The target is UPF0235 protein ENJ84_07720, from Bacteria.

Target sequence: MEKHYEWIGNDLVLKIRTVPRASRDHVGQLVGDRIKIHITAPPVEGKANKYLRKFLSKQFKVAPSNITLLSGETHRDKRLKIPAPQKIPEPFFIQKHH

Starting nanobody, numbered sequentially like the target: QVQLQESGGGLVQAGGSLRLSCAASGTILSINPMGWYRQAPGKERELVAGILNPRSTDYADSVKGRFTISRDNAKNTVYLQMNSLKPEDTAVYYCAVYAPDPGDDGEGKMYWGQGTQVTVSS

Predicted structure:
């Protein structure tokens, strides 16, 4: 079974699908091994990554600059690393790391 | 609107088994993530088991191999079979689902049951 998340040490790696032009930033549904993240960013090249980092920063309580885009710079399907998150929001359905 | 009602909690000796049920009312799709959380006194609520999509289940390390989550879509019910129970499993168990809020453009909401107490005596 493929999951939308993985722990590598204390770092959380997320597999997401971005959905731009949302009315509000929010967590969407799981699609295969990815969680949809709806963002208010317009579908303009370069904007989605900034909005995504801002959203995830607030959700996991980690500075936006510490969130690393591992893959998917210009693709809706992205992998991100969130170092030592201070919060695991319940809608993500992520098992906490010890 | 979704409403959840848990049942099946109770007092059991260590090594015993319980089966929790969570009946859901309202519109829930098989792709909406559902799960069981638990909260012991003085501790944070933790996710113990989830059905993330029709073919994807996930478990906390502390319960893996002992607990099994399942879903009956015809009854809108999710179950947690808890075997080989330990005193450390003592907690209030909550059913939860992440499902669309009515009248919203697909934004989801966490819906929670009222909880059912599980007490495991040594």
């Amino acid at each position: 079974m493929e999951k939308h998340y993985e722990w590598i040490g204390n770092d959380l790696v997320l597999k997401i699908r971005t959905v731009p032009r949302a009315s509000r930033d929010h967590v969407g549904q799981l699609v295969g091994d990815r969680i949809k993240i709806h963002i208010t960013a317009p579908p303009v090249e370069g904007k989605a990554n900034k909005y995504l980092r801002k959203f995830l920063s607030k959700q996991f309580k980690v500075a936006p600059s510490n969130i690393t885009l591992l893959s998917g710079e210009t693709h809706r399907d992205k992998r991100l690393k969130i170092p030592a998150p201070q919060k695991i929001p319940e809608p993500f359905f992520i098992q906490k790391h010890h | 609107q979704v409403q959840l009602q848990e049942s099946g909690g109770g007092l059991v000796q260590a090594g015993g088994s319980l089966r929790l049920s969570c009946a859901a009312s309202g519109t829930i799709l098989s792709i909406n993530p559902m799960g069981w959380y638990r909260q012991a006194p003085g501790k944070e609520r933790e996710l113990v088991a989830g059905i993330l999509n029709p073919r994807s289940t996930d478990y906390a390390d502390s319960v893996k191999g002992r607990f099994t989550i399942s879903r009956d879509n015809a009854k809108n019910t999710v179950y947690l079979q808890m075997n080989s129970l330990k005193p450390e499993d003592t907690a209030v168990y909550y059913c939860a689902v992440y499902a669309p809020d009515p009248g919203d453009d697909g934004e989801g909401k966490m819906y929670w049951g009222q909880g059912t107490q599980v007490t495991v005596s040594s």

All structures and binding changes described here come from computer prediction, not from laboratory measurement.

The first variant, I31V/M110A, is predicted to bind much more weakly than the starting nanobody, which remains the parent. In the parent, I31 rests on target Q29, and M110 in CDR3 lies against target E90, P91 and F93. Both mutations shorten a hydrophobic side chain, plausibly costing packing, but the variant cannot be placed reliably on the target.

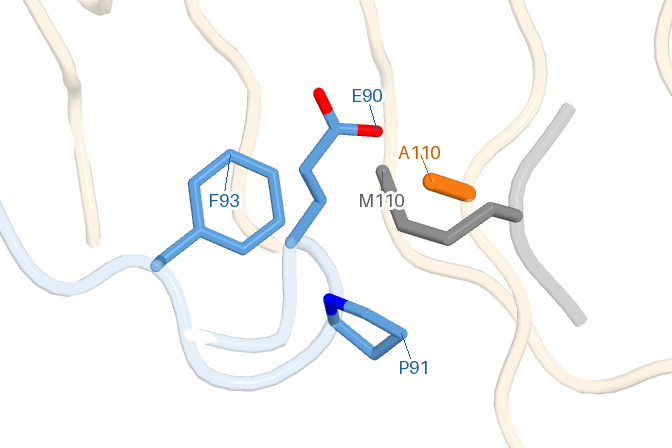
M110A beside target E90, P91 and F93, with the old side chain gray, the new one orange and target residues blue. Each close-up shows one of several predicted models, with close polar atoms joined by dashes; the text goes by what most predictions agree on, which may be fewer bonds.

S56E/D58E/G108A is expected to be a far weaker binder, with no dependable binding geometry. The parent's S56 and G108 only graze the target, whereas D58 in CDR2 forms a salt bridge with target K3 and a hydrogen bond with Y5. Glutamate keeps the charge but may reach too far.

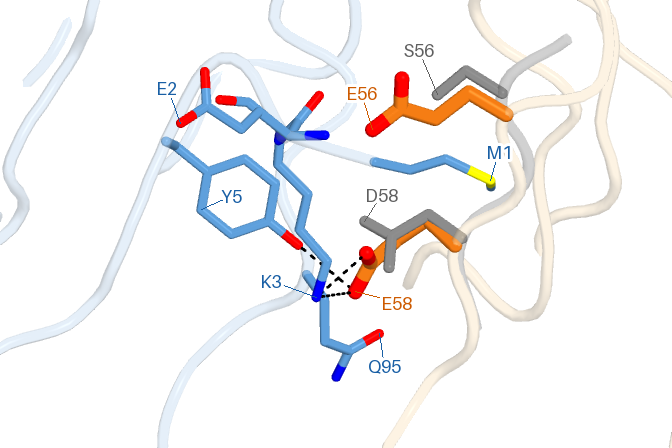
D58E and S56E near target M1, K3, Y5 and Q95.

With S56D/D58Y, predicted binding is again much weaker and the placement uncertain. A bulky tyrosine cannot reproduce the salt bridge to target K3 and may crowd the site, though the added charge at binder position 56 could also matter.

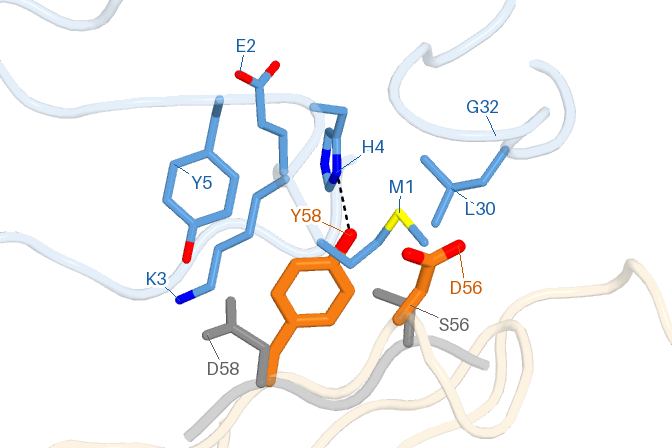
D58Y and S56D near target M1, K3 and Y5.

S56L/E107P is predicted to bind more tightly and becomes the parent. In CDR2, L56 packs against target K3, whose long hydrocarbon stem suits leucine. In CDR3, proline gives up a salt bridge to target R24 and a backbone hydrogen bond to H26, but rests against both residues and may stiffen the loop. Either mutation could account for the gain.

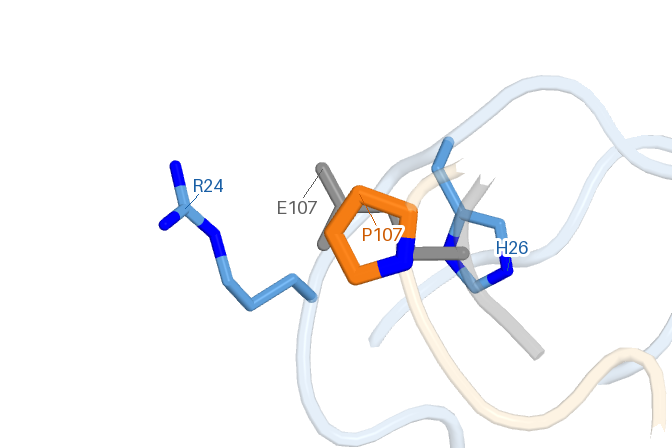
E107P beside target R24 and H26.

L52A/D58Y/P100V is expected to be a much weaker binder, and no credible complex emerges. It alters three contacts at once: binder L52 with target F93, D58 with target K3 and Y5, and P100 with target Q29. Tyrosine at 58 has now accompanied a large loss twice, though never alone.

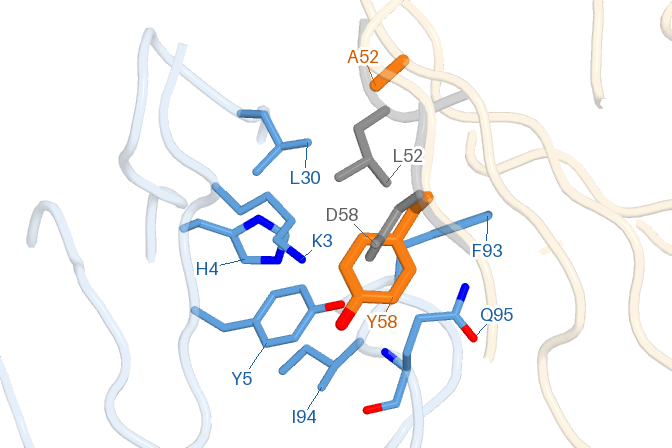
D58Y and L52A, overlaid on the parent's pose, near target K3, Y5, L30 and F93.

D58N alone is predicted to bind more tightly and is carried forward. Asparagine loses the salt bridge to target K3, keeps the hydrogen bond to Y5, and adds others to Q95 and the F93 backbone. Its amide is about the size of aspartate's carboxylate but can donate hydrogen bonds as well as accept them, which appears to matter more here than charge.

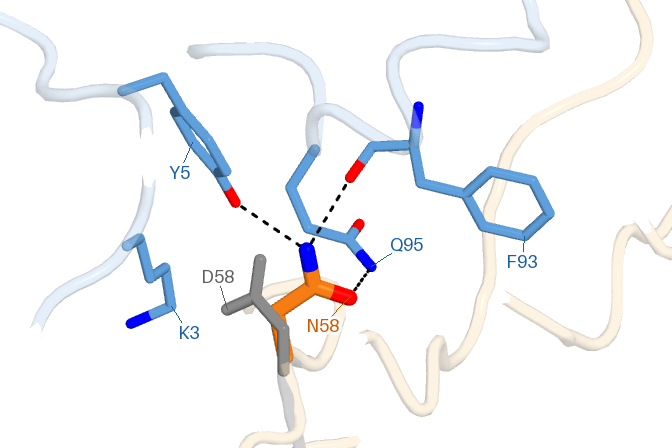
D58N among target K3, Y5, F93 and Q95.

M34T/D105F/G106Y is expected to be a weaker binder than this new parent. Binder position 34 only brushes target F93, before and after. Neither aromatic residue finds a stable contact, and the backbone hydrogen bond from position 106 to target H26 disappears. The neighboring D104 also loses its hold on target K36 and H38, suggesting that CDR3 has shifted.

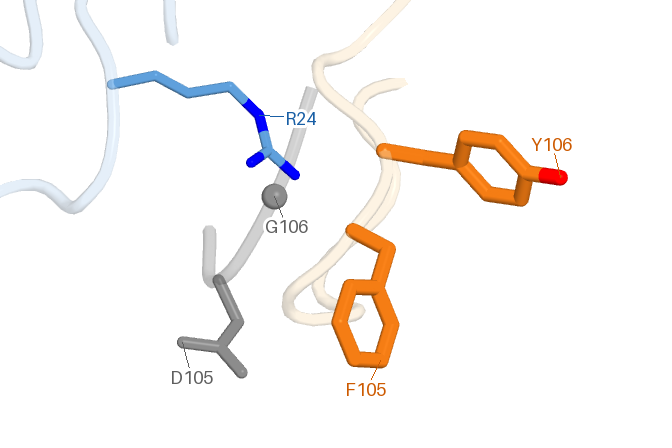
D105F and G106Y near target R24, with the parent overlaid on the variant's pose.

For L29T/G50D/P100R, the prediction is much weaker binding, without a trustworthy placement. Binder L29 and G50 hardly reach the target, while P100 lies against target G28 and Q29. Charged side chains may fit poorly where compact glycine and proline sit, but the cause cannot be singled out.

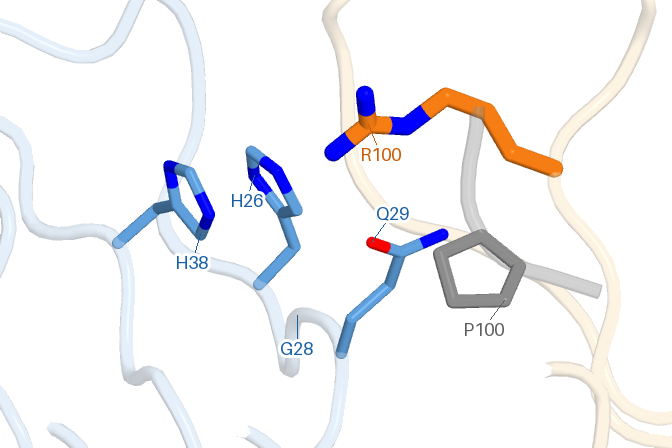
P100R, overlaid on the parent's pose, near target H26, G28, Q29 and H38.

D104G/D105F/G106Y is predicted to bind more tightly and becomes the parent. Position 104 loses its salt bridge to target K36, but its backbone now hydrogen-bonds to H26 as well as H38. Binder F105 lies along target R21, A22 and S23, with backbone hydrogen bonding to S23. Binder Y106 also packs against S23 and keeps the backbone bond to H26. The same aromatic pair found no steady contact with D104 and M34T present, so glycine may give the loop the freedom to seat them.

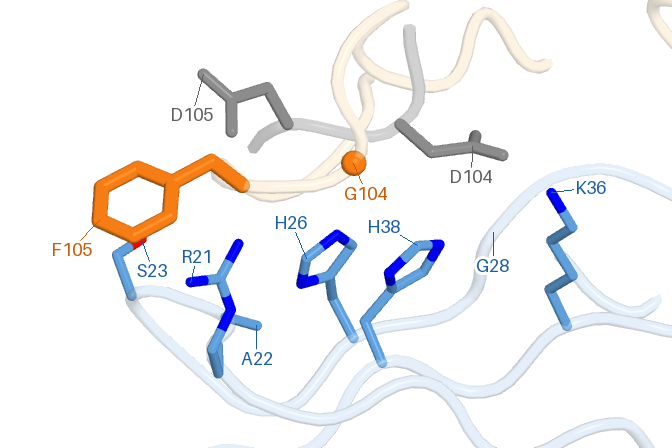
D104G and D105F near target R21, S23, H26, K36 and H38.

R55Y/P107L is expected to be a weaker binder. Position 55 stays at the fringe near target M1, and L107 touches target R24 and H26 just as proline does. These contacts do not explain the decline, although binder I31, L52 and P100 each lose some packing elsewhere.

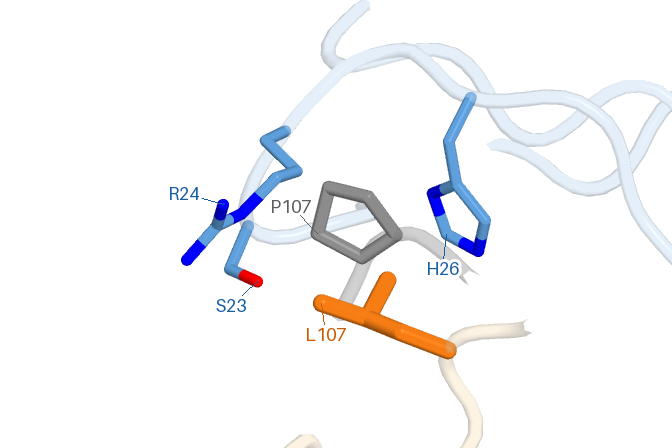
P107L beside target S23, R24 and H26.

G104E on its own is predicted to bind more weakly. Glutamate makes no lasting contact, and the backbone hydrogen bonds to target H26 and H38 vanish. Binder P100 also loses target G28 and Q29, and F105 loses a hydrogen bond to target S23. This supports the inference that the loop depends on glycine's small size or flexibility.

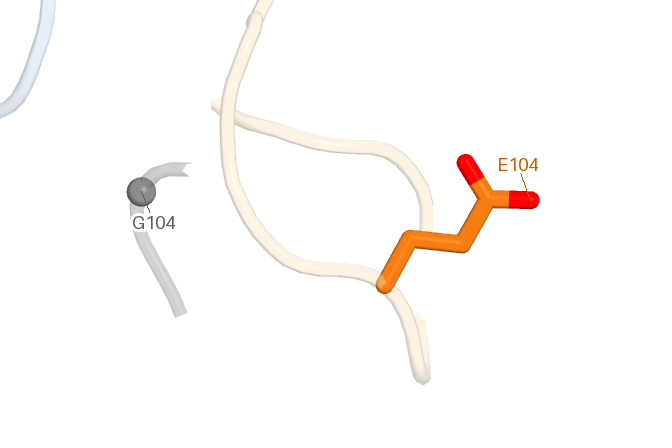
G104E, with the parent overlaid on the variant's pose and no target residue close enough to draw.

P33R/P100L is expected to be a weaker binder too. In CDR1, R33 keeps proline's packing against target L30 and F93 and adds hydrogen bonds to the G28 and P91 backbones. However, L100 no longer touches target G28, binder L52 loses target K3 and F93, and binder I31 loses target Q29. Those losses may outweigh the new bonds.

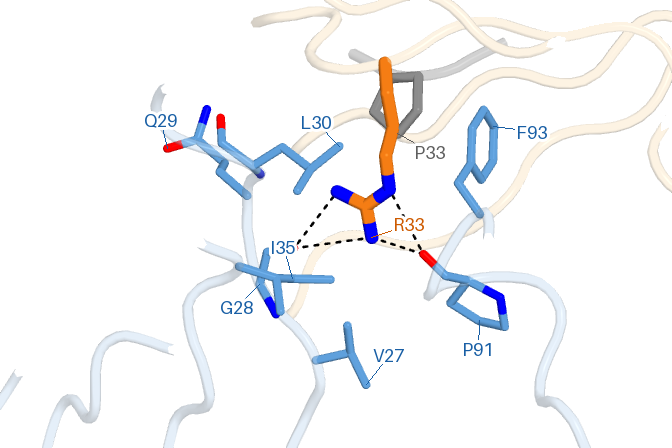
P33R among target G28, L30, P91 and F93.

M34T/P100L is predicted to bind about as tightly as the parent, which is retained. Binder T34 remains marginal to target F93, and L100 takes over proline's contacts with target G28 and Q29. Despite some packing lost elsewhere, both mutations seem tolerable in this setting.

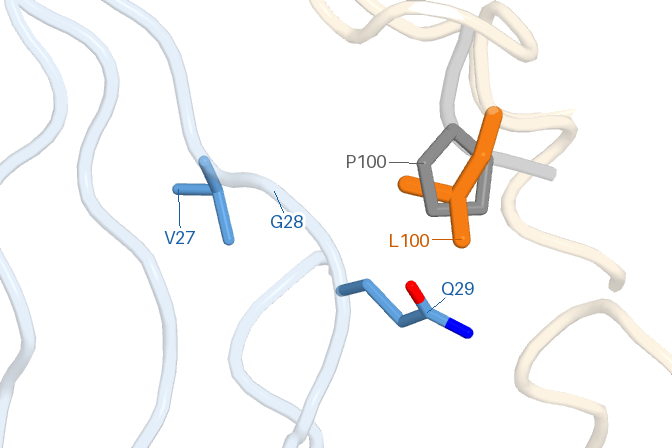
P100L beside target V27, G28 and Q29.

P33R/N53S is expected to be a stronger binder and becomes the parent. R33 again hydrogen-bonds to the target's G28 and P91 backbones while packing against L30 and F93, an arrangement suited to arginine's long stem and hydrogen-donating tip. Binder N32 gains contacts with target Q29 and L30, while S53 only skims target M1. Unlike in P33R/P100L, binder L52 keeps its packing. Arginine's benefit may therefore depend on keeping P100 or on having S53.

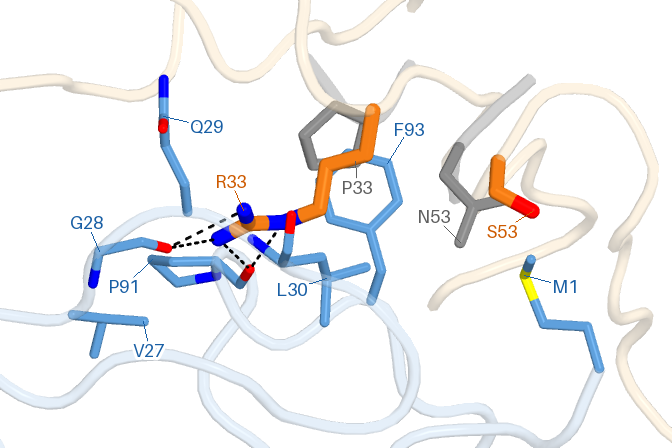
P33R and N53S near target M1, G28, L30, P91 and F93.

L52K/S53T is predicted to bind far more weakly. The parent's L52 nestles among target K3, H4, L30 and F93, whereas lysine keeps only L30, and T53 makes no steady contact. A positive charge probably suits this partly hydrophobic patch poorly, especially beside target K3. Binder Y98 and M110 also lose packing against target V27 and E90, respectively.

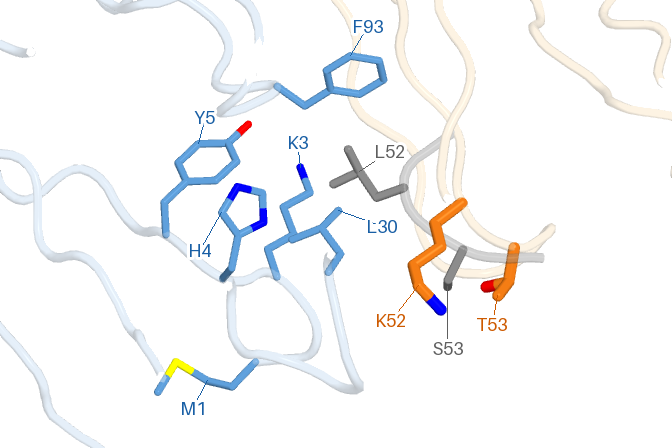
L52K and S53T near target K3, H4, L30 and F93.

A96W/F105D is expected to be a much weaker binder and cannot be positioned with confidence. Binder A96 scarcely reaches target F93 and may leave no room for tryptophan. F105D removes the ring that, in this parent, lies against target R24, and any charge attraction from aspartate does not rescue the pair.

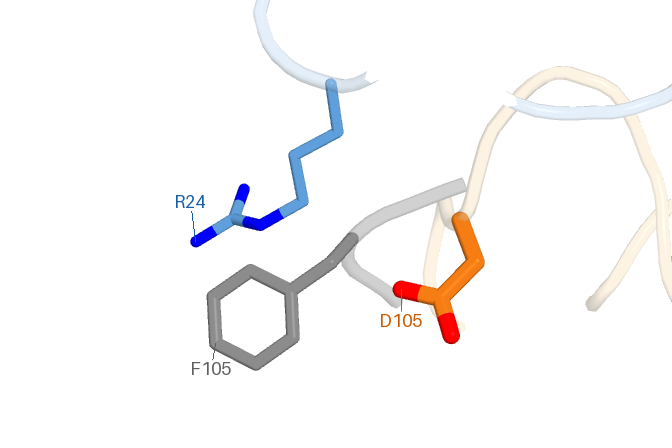
F105D, overlaid on the parent's pose, beside target R24.

The best design overall carries P33R/N53S/S56L/D58N/D104G/D105F/G106Y/E107P. It is predicted to bind much more tightly than the starting nanobody, with a confidently modelled interface.

Final sequence: QVQLQESGGGLVQAGGSLRLSCAASGTILSINRMGWYRQAPGKERELVAGILSPRLTNYADSVKGRFTISRDNAKNTVYLQMNSLKPEDTAVYYCAVYAPDPGGFYPGKMYWGQGTQVTVSS

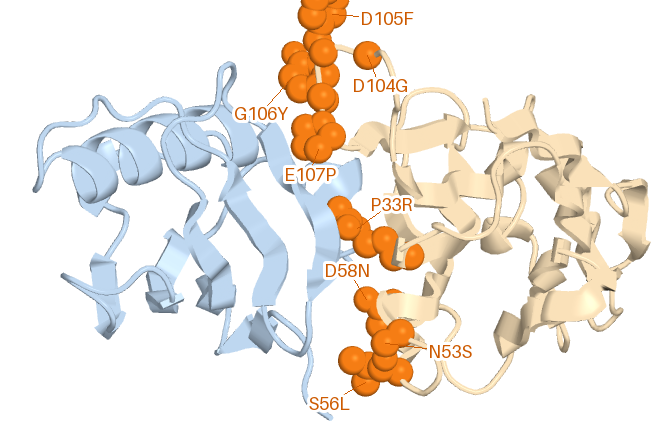
The final complex, with the target pale blue, the binder pale orange and side chains that differ from the start as orange spheres.

The predictions favor a binder that covers target L30, P91 and F93 with hydrophobic surface while hydrogen-bonding to the exposed backbone nearby. Binder L47, L52 and M110 surround target F93, and N32, R33 and Y98 bond to the backbone of the target's V27–L30 strand, though R33 accompanies a gain only alongside S53 and P100. The framework's Y37, R45 and W112, never mutated here, hold target E90.

Near target K3 and Y5, the predictions favor leucine at binder position 56 and a small, neutral amide at 58. Near target R24 and H26, they favor glycine at binder position 104, followed by two aromatic residues and proline. Although these target patches contain basic residues, predicted binding improves as the acidic side chains facing them are replaced.

The clearest thing to avoid is glutamate at binder position 104. Longer side chains at 58, lysine or alanine at 52, alanine at 110, and charged or bulky replacements for G50 and A96 also look unfavorable, although each is seen only in combination with other mutations.